# Fitting an antibody to ribonuclease P protein component 2

A leucine stood out from a helix of the target, ribonuclease P protein component 2 from the DPANN group, offering a greasy foothold among polar and acidic neighbours.

The target sequence was: MKIKPMLPSLKEKKRYISFEIVSKEKFSADETAEAVNSSVLELLGTLETGKAGILFLKDKFQNNAGVVKTGHRYVDKVRTALALIKNIDNRDVVFRTRIVSGTLKKAINKFNEIKRTER

The binder began as this antibody Fv: VH: QVQLVQSGPEVKKPGASVKVSCKASGYTSNVDPISWVRQAPGQGLEWLGWIFLNRGTTNYAQKFQGRVTMTTDTSTSTASMELRSLRSDDTAVYYCARTIPYLGGPGPGGIKWYSAPWGQGTLVTVSS VL: DIQMTQSPVSLSASVGDRVTITCRASQSIGNGLNWYQQKPGRAPKLLIYYASNLQTGGPSRFSGRGSETEFSLTISSLQPEDFATYYCQQGIGDSSTFGQGTKLEIK

Folding the sequences together gives this model.
């Protein structure tokens, strides 16, 4: 029998940050990912960014709404980095966090509910 | 499509300073860092550092700390690099380059990046 | 700093040849290795990013491979426009270094 090196409760927990971009413009997944990645790297620096394990989920980005995955200890820092994005290619934006969830499914479901009610 | 256009060539004497500018147009994001790289005649490439256009945060290569200052003007999408106390071995073509970070890749840290596109280069000649 | 060592420093080859250039890192860089092509009087141009990804619009005769400390760039059938200097670059963390370059010349 092999002894596992670490208990599951000692591993870094993941969180999913569901966000929307408030703007007159529609943005692509690619340009949004670049803006998010660069703002996080600028705010946290390389060491803290590496610990945070940031991942922008491009395949979940649609209609100016999306999801970023991060380590649970970095949620507030990542949300701050999103809020610091003031424009993408000289087009004004406001990033707004909708929900923070421990599962992707919950983050996606709130994403879809928000889209349906914004008429 | 992104283009980076740099200021024209400079001729300087030892001990002077030089400021090279790099204007971005067609940029899809104003938050990507701009790297500065130089190439002495007949030599390879040497990275000087980068600056983020969004908030002006800098990171300088150790060799240039204390001699280089990078700045931004977000209203014109322009990054600038100033090199002080010039010496003859600072004669080089200075390039700016858009730098694209990727976060969350495989391996420890998961931070990597590449540079594209590059500006056309600015020749700085330092001579008596 | 992470040292990047290219081999060979220069290489003579003929149109149609298969050419391989290598790059060694002094410590592991994962796949954070990029290849640039530079023609005389021109700026470097990104060719391969993250060891093996060909830049959009790049010729398919170029391929990259490797990880950790050992990397290579291969040109499967050399064309006249491929005669240039090639640089590898480590692009991880908060610093960067380039290999010394490999000049590819017509034989």
């Amino acid at each position: 029998m092999k002894i596992k090196p670490m208990l599951p409760s000692l591993k870094e927990k993941k969180r999913y940050i569901s966000f929307e971009i408030v703007s007159k413009e529609k943005f692509s997944a690619d340009e949004t990912a670049e803006a998010v990645n660069s703002s996080v790297l600028e705010l946290l620096g390389t060491l803290e960014t590496g610990k945070a394990g940031i991942l922008f989920l491009k395949d979940k980005f649609q209609n100016n709404a999306g999801v970023v995955k991060t380590g649970h200890r970095y949620v507030d820092k990542v949300r701050t980095a999103l809020a610091l994005i003031k424009n993408i290619d000289n087009r004004d934006v406001v990033f707004r966090t909708r929900i923070v969830s421990g599962t992707l499914k919950k983050a996606i479901n709130k994403f879809n509910e928000i889209k349906r009610t914004e008429r | 499509q992104v283009q980076l256009v740099q200021s024209g060539p400079e001729v300087k004497k030892p001990g002077a300073s030089v400021k090279v500018s790099c204007k971005a147009s067609g940029y899809t994001s104003n938050v990507d860092p701009i790297s500065w790289v130089r190439q002495a005649p007949g030599q390879g490439l040497e990275w000087l550092g980068w600056i983020f256009l969004n908030r002006g945060t800098t990171n300088y290569a150790q060799k240039f700390q204390g001699r280089v200052t990078m700045t931004t003007d977000t209203s014109t999408s322009t990054a600038s690099m100033e090199l002080r106390s010039l010496r003859s071995d600072d004669t080089a073509v200075y390039y700016c380059a858009r730098t694209i970070p990727y976060l969350g890749g495989p391996g420890p840290g998961g931070i990597k990046w590449y540079s594209a596109p590059w500006g056309q280069g600015t020749l700085v000649t330092v001579s008596s | 700093d992470i040292q990047m060592t290219q081999s060979p420093v220069s290489l003579s080859a003929s149109v149609g040849d298969r050419v391989t250039i290598t790059c060694r890192a002094s410590q592991s860089i994962g796949n954070g290795l990029n290849w640039y092509q530079q023609k005389p009087g021109r700026a470097p141009k990104l060719l391969i990013y993250y060891a093996s990804n060909l830049q959009t619009g790049g010729p398919s005769r170029f391929s990259g491979r490797g990880s950790e400390t050992e990397f290579s760039l291969t040109i499967s059938s050399l064309q006249p426009e491929d005669f240039a200097t090639y640089y590898c670059q480590q692009g991880i963390g908060d610093s960067s270094t380039f290999g010394q370059g490999t000049k590819l010349e017509i034989k």

However believable, the structures and binding effects here were all computed, never measured. That leucine was the target's Leu41. We label binder residues heavy or light, so any others are the target's, and we number each chain sequentially.

## 1. Heavy Arg55 and light Asp94

We began with histidine in place of heavy Arg55 and lysine in place of light Asp94. The arginine had salt-bridged Glu42, hydrogen-bonded to Ser39's backbone and touched Leu84; the aspartate had rested on Thr46.

The predicted change in binding was a decrease. The histidine merely leaned on Glu42, and the lysine grazed Thr46. Losing the arginine's polar contacts probably contributed.

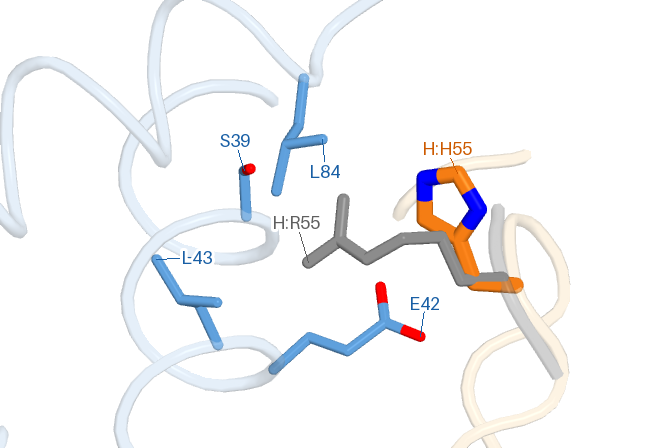
Histidine in place of heavy Arg55 near target Ser39, Glu42 and Leu84, with the old side chain gray, the new one orange and the target blue. Throughout, dashed lines are the polar contacts of just the one model drawn; only those that persist from model to model count as bonds in the text.

## 2. Heavy Leu103 and light Asp94

Back on the starting design, glutamine went in place of heavy Leu103, which had nestled among Asn37, Val40, Thr49 and Ile54, and leucine in place of light Asp94, beside Thr46.

This variant's modelled hold on the target was far weaker. No reliable pose emerged, though a polar amide plausibly suited that partly hydrophobic pocket poorly.

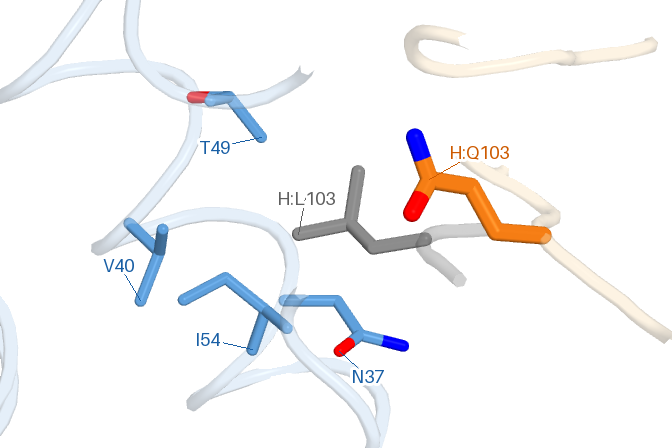
Glutamine in place of heavy Leu103, overlaid on the earlier pose among target Asn37, Val40, Thr49 and Ile54.

## 3. Heavy Ser29, Arg98 and Ile100

Next came threonine in place of heavy Ser29, tyrosine in place of heavy Arg98 and alanine in place of heavy Ile100. The serine had skimmed Ala35 and Asp89, while the arginine had salt-bridged Glu34, which the isoleucine brushed.

Predicted association was strongly disfavored relative to the best design so far. The binder's placement became uncertain, perhaps partly because Glu34 lost its countercharge.

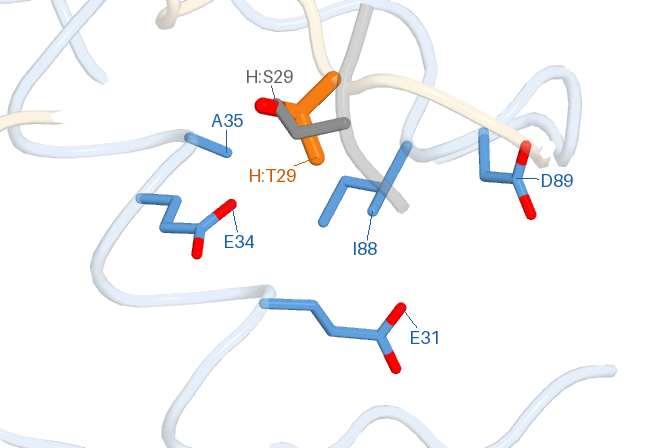
Threonine in place of heavy Ser29, overlaid on the earlier pose near target Ala35 and Asp89.

## 4. Heavy Arg55 and Pro101

Histidine in place of heavy Arg55, Glu42's partner, returned alongside tyrosine in place of heavy Pro101, which had lain against Ser38 and Leu41.

Computed binding showed a large decrease, with no trustworthy arrangement to inspect. Exchanging a compact, rigid proline for a bulky ring may have disturbed CDR-H3.

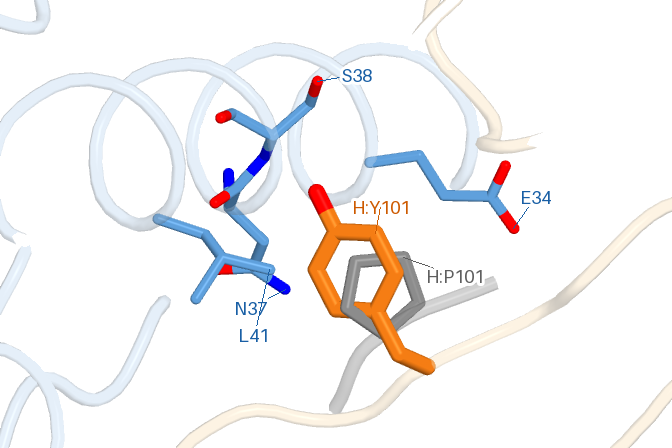
Tyrosine in place of heavy Pro101, near target Asn37, Ser38 and Leu41.

## 5. Heavy Pro33 and Phe52

This trial put serine in place of heavy Pro33, just within reach of Ser38, and glycine in place of heavy Phe52, which had covered Ser38, Leu41 and Glu42.

The binder's predicted hold was much weaker. The serine made no lasting contact, the glycine scarcely reached Glu42, and heavy Ile111 came off Leu41. Removing the ring probably left a gap over the helix.

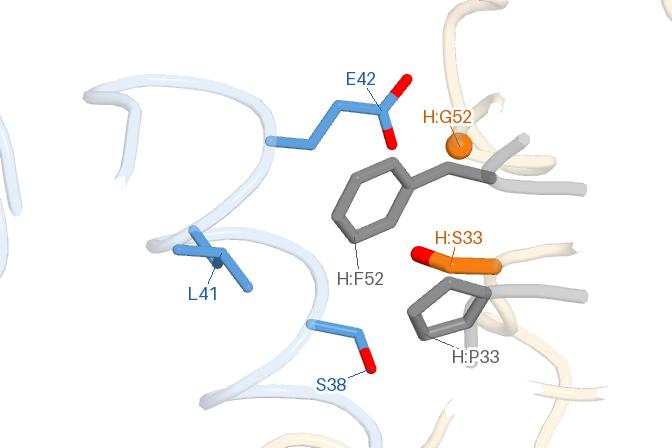
Glycine in place of heavy Phe52 and serine in place of heavy Pro33, facing target Ser38, Leu41 and Glu42.

## 6. Heavy Gly26, Pro33 and Phe52

Here we had leucine in place of heavy Gly26, which had grazed Asp89, arginine in place of heavy Pro33, near Ser38, and tyrosine in place of heavy Phe52, the ring over Leu41.

For this binder, modelled association was disfavored. The leucine still grazed Asp89, but the pose shifted, leaving the tyrosine only brushing Thr46 and the arginine without a steady partner. The larger side chains may not have fitted the original arrangement.

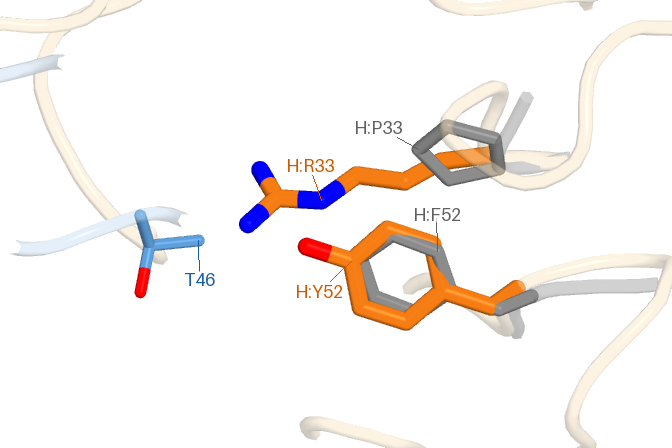
Tyrosine in place of heavy Phe52 and arginine in place of heavy Pro33, with target Thr46 and the old binder overlaid on the new pose.

## 7. Heavy Val31, Arg55 and Thr57

Tryptophan went in place of heavy Val31, which had touched Ala35 and Ser38. With it came asparagine in place of heavy Arg55 and aspartate in place of heavy Thr57, both previously bonded to Glu42.

Predicted binding fell sharply, and no dependable pose remained. Removing a positive charge and adding a negative one beside Glu42 probably caused repulsion, and the tryptophan may have crowded the helix.

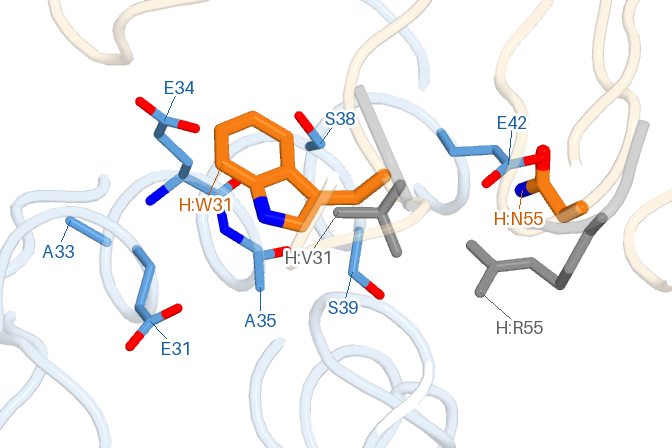
Tryptophan in place of heavy Val31 and asparagine in place of heavy Arg55, overlaid on the earlier pose along target Ala35, Ser38 and Glu42.

## 8. Heavy Asn30, Asp32 and Phe52

The mutations were threonine in place of heavy Asn30, tyrosine in place of heavy Asp32 and leucine in place of heavy Phe52. The originals had, respectively, hydrogen-bonded to Asn87, hydrogen-bonded to Ser38 and covered Leu41.

This variant's computed hold was far weaker. Its position was too uncertain for contacts to explain why.

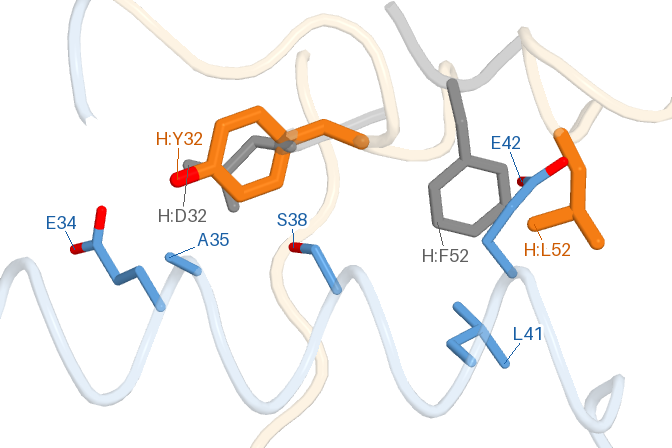
Tyrosine in place of heavy Asp32 and leucine in place of heavy Phe52, near target Glu34, Ser38 and Leu41.

## 9. Heavy Asp32, Thr57 and Gly104

Arginine went in place of heavy Asp32, whose charge had sat near Glu34. It was joined by asparagine in place of heavy Thr57, bonded to Glu42, and aspartate in place of heavy Gly104, whose backbone had paired with Ile54's.

Predicted association was favored over the best design so far, and all three mutations were carried forward. The arginine salt-bridged Glu34 and Asp89, although heavy Arg55 and heavy Arg98 lost their bridges. The asparagine bonded to Glu42's backbone. The aspartate made little contact, but heavy Gly105 took over the Ile54 bond and heavy Gly107 paired with Gly50. Turning repulsion into attraction likely helped, though no mutation was tested alone.

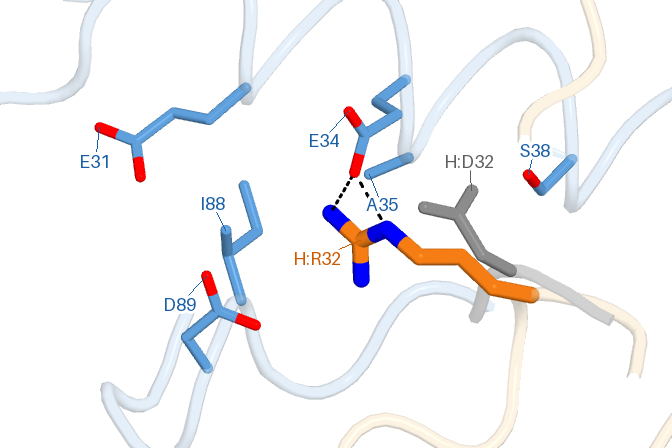
Arginine in place of heavy Asp32, near target Glu34, Ser38 and Asp89.

## 10. Heavy Asn30, Leu53 and Pro101

That design received isoleucine in place of heavy Asn30, by then without a steady contact, isoleucine in place of heavy Leu53, which had skimmed Glu42, and alanine in place of heavy Pro101, against Ser38 and Leu41.

The computed change in binding was a decrease. Neither isoleucine added contacts, and the alanine only brushed Asn37 and Leu41. As in trial 4, proline's shape or stiffness may have been missed.

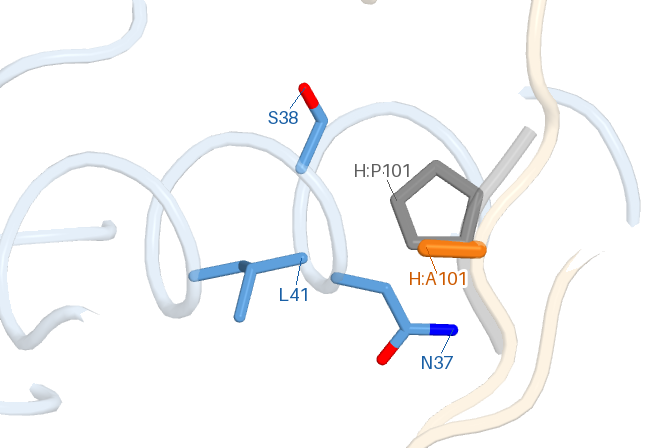
Alanine in place of heavy Pro101, beside target Asn37, Ser38 and Leu41.

## 11. Heavy Asn54 and Leu103

Next we had histidine in place of heavy Asn54, at the edge of Glu42, and tyrosine in place of heavy Leu103, in the pocket lined by Val40 and Ile54.

The binder's expected hold was much weaker. The histidine grazed Asn87. The tyrosine bonded to Asn37's backbone but lost Val40, while heavy Gly105 released Ile54 and heavy Ile111 left Leu41. An oversized ring may have pried the loop away.

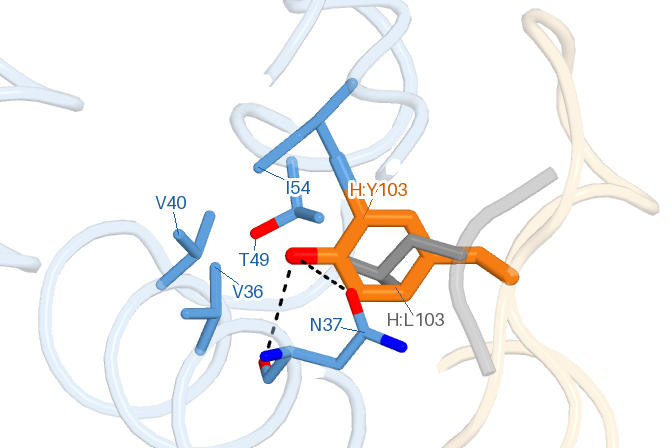
Tyrosine in place of heavy Leu103, among target Asn37, Val40, Thr49 and Ile54.

## 12. Heavy Pro33 and Trp113

This trial put isoleucine in place of heavy Pro33, which had scarcely reached Ser38, and tyrosine in place of heavy Trp113, which had no regular target partner.

Predicted association was strongly favored over the best design so far, and both mutations were kept. The isoleucine only brushed Ser38 and Leu41, and the tyrosine made no steady contact. Yet the backbones of heavy Gly26 and heavy Thr28 bonded to Asn90, and heavy Tyr27 settled against Asp89, even as heavy Arg32 lost both salt bridges. The benefit was probably indirect, through a reshaped CDR-H1.

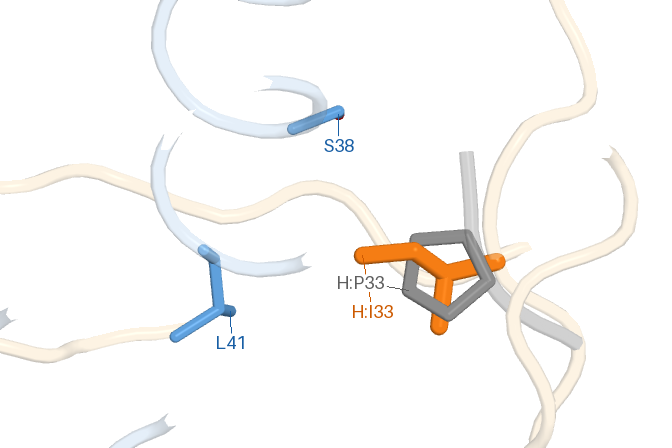
Isoleucine in place of heavy Pro33, near target Ser38 and Leu41.

## 13. Heavy Tyr27, Thr28 and Ile100

Valine then went in place of three residues: heavy Tyr27, against Asp89 and Asn90; heavy Thr28, bonded through its backbone to Asn90; and heavy Ile100, against Glu34.

Predicted binding showed essentially no change, and the valines were not kept. Most contacts survived, apart from the ring's packing against Asn90. Presumably valine supplied enough surface, and the backbone bond needed no hydroxyl.

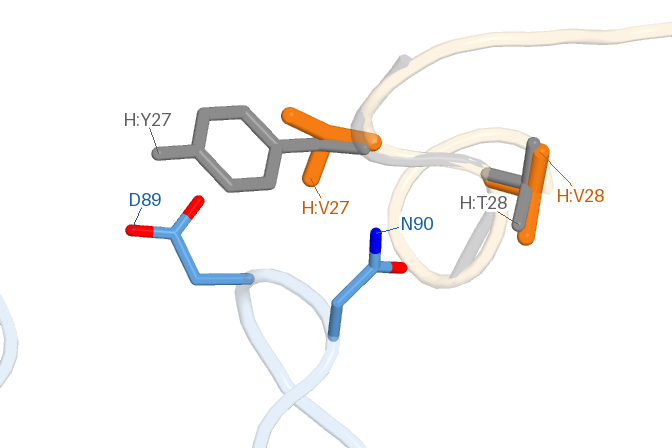
Valine in place of heavy Tyr27 and heavy Thr28, beside target Asp89 and Asn90.

## 14. Heavy Arg32 and Arg98

Phenylalanine went in place of heavy Arg32, which had lain along Ala35 and Ser38 and bonded to Asn87's backbone. Tyrosine went in place of heavy Arg98, which had regained its bridge to Glu34.

This variant's modelled hold was weaker. The phenylalanine found no lasting contact, while the tyrosine touched and hydrogen-bonded to Glu34. Giving up two positive charges near an acidic surface was a likely cost.

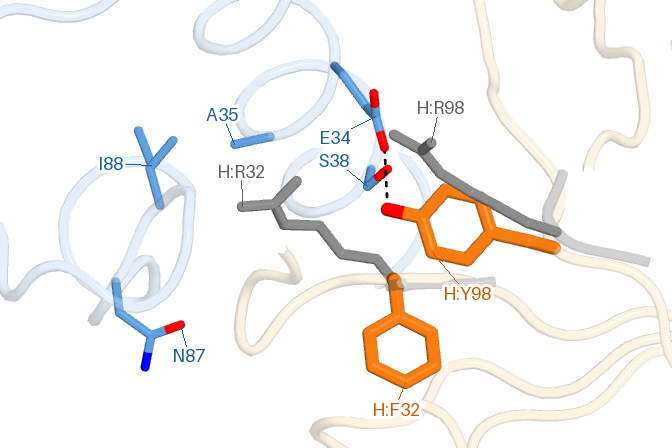
Phenylalanine in place of heavy Arg32 and tyrosine in place of heavy Arg98, near target Glu34, Ser38 and Asn87.

## 15. Heavy Arg32, Pro101 and Pro106

Here came tyrosine in place of heavy Arg32, Asn87's partner, isoleucine in place of heavy Pro101, then against Asn37 and Ser38, and serine in place of heavy Pro106, against Gly53.

Computed association was disfavored relative to the best design so far. The tyrosine and isoleucine both met the helix, but the serine made only glancing contact, and the Asn87 bond and two bonds to Asn90 vanished. The new packing apparently could not compensate.

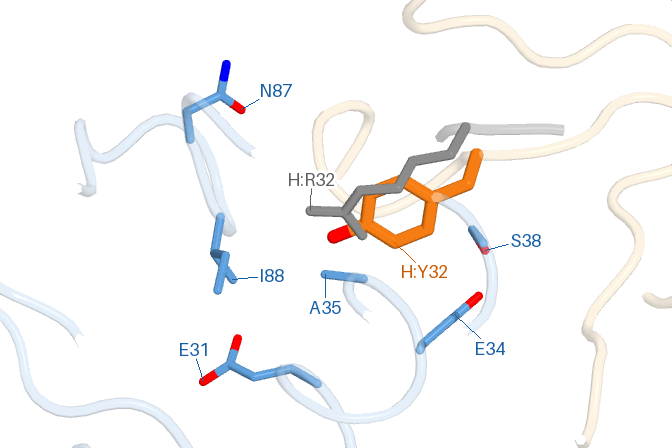
Tyrosine in place of heavy Arg32, near target Glu34, Ala35, Ser38 and Asn87.

## 16. Heavy Phe52, Gly107 and Ile111

Tryptophan went in place of heavy Phe52, over Leu41 and Glu42; serine in place of heavy Gly107, backbone-bonded to Gly50; and valine in place of heavy Ile111, against Leu41, Thr46 and Thr49.

The predicted change in binding was a large decrease. All three positions kept their partners, so local contacts explained little. However, the pose shifted and CDR-H1 lost contacts with Asn87 and Asn90, suggesting that resizing side chains around Leu41 had moved the whole binder.

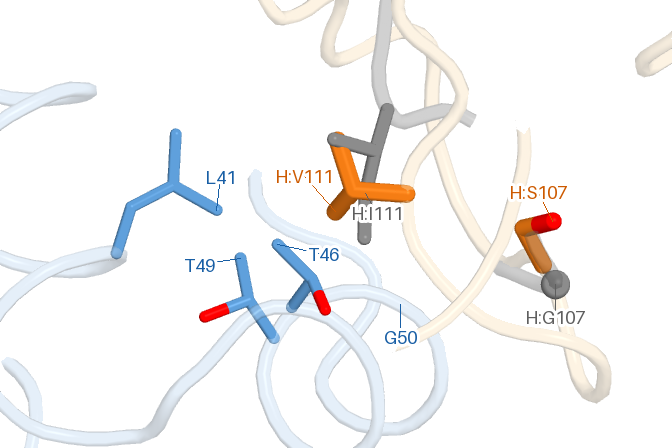
Valine in place of heavy Ile111 and serine in place of heavy Gly107, with target Leu41, Thr46, Thr49 and Gly50.

## What the predictions favored

The overall best came from trial 12 and was predicted to bind far better than the start. It carried heavy-chain Arg32, Ile33, Asn57, Asp104 and Tyr113.

Its sequence was: VH: QVQLVQSGPEVKKPGASVKVSCKASGYTSNVRIISWVRQAPGQGLEWLGWIFLNRGNTNYAQKFQGRVTMTTDTSTSTASMELRSLRSDDTAVYYCARTIPYLDGPGPGGIKYYSAPWGQGTLVTVSS VL: DIQMTQSPVSLSASVGDRVTITCRASQSIGNGLNWYQQKPGRAPKLLIYYASNLQTGGPSRFSGRGSETEFSLTISSLQPEDFATYYCQQGIGDSSTFGQGTKLEIK

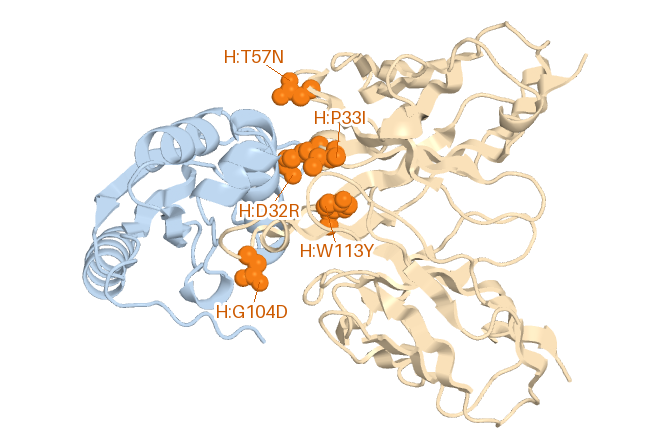
The final complex, with the target pale blue, the binder pale orange and side chains differing from the start as orange spheres.

Because mutations always came in groups, lessons about single positions remained inferences. The heavy chain carried nearly all the interface, and the predictions favored a closely sized hydrophobic centre: heavy Trp50, Phe52 and Ile111 around the target's Leu41, a compact proline at heavy 101, and leucine at heavy 103 against the target's Val40 and Ile54.

Around that centre, they favored arginines at heavy 32, 55 and 98 facing the acidic surface, with a neutral hydrogen-bonding residue at heavy 57. They also favored loop shapes that allowed backbone bonds to Gly50, Ile54 and Asn90, as seen with glycines at heavy 105 and 107 and isoleucine at heavy 33. Heavy 27, 28 and 100 tolerated valine.

The changes to avoid, by these predictions, were acids facing Glu34 or Glu42, polar or bulky residues at heavy 103, and the loss of heavy Phe52 or heavy Pro101.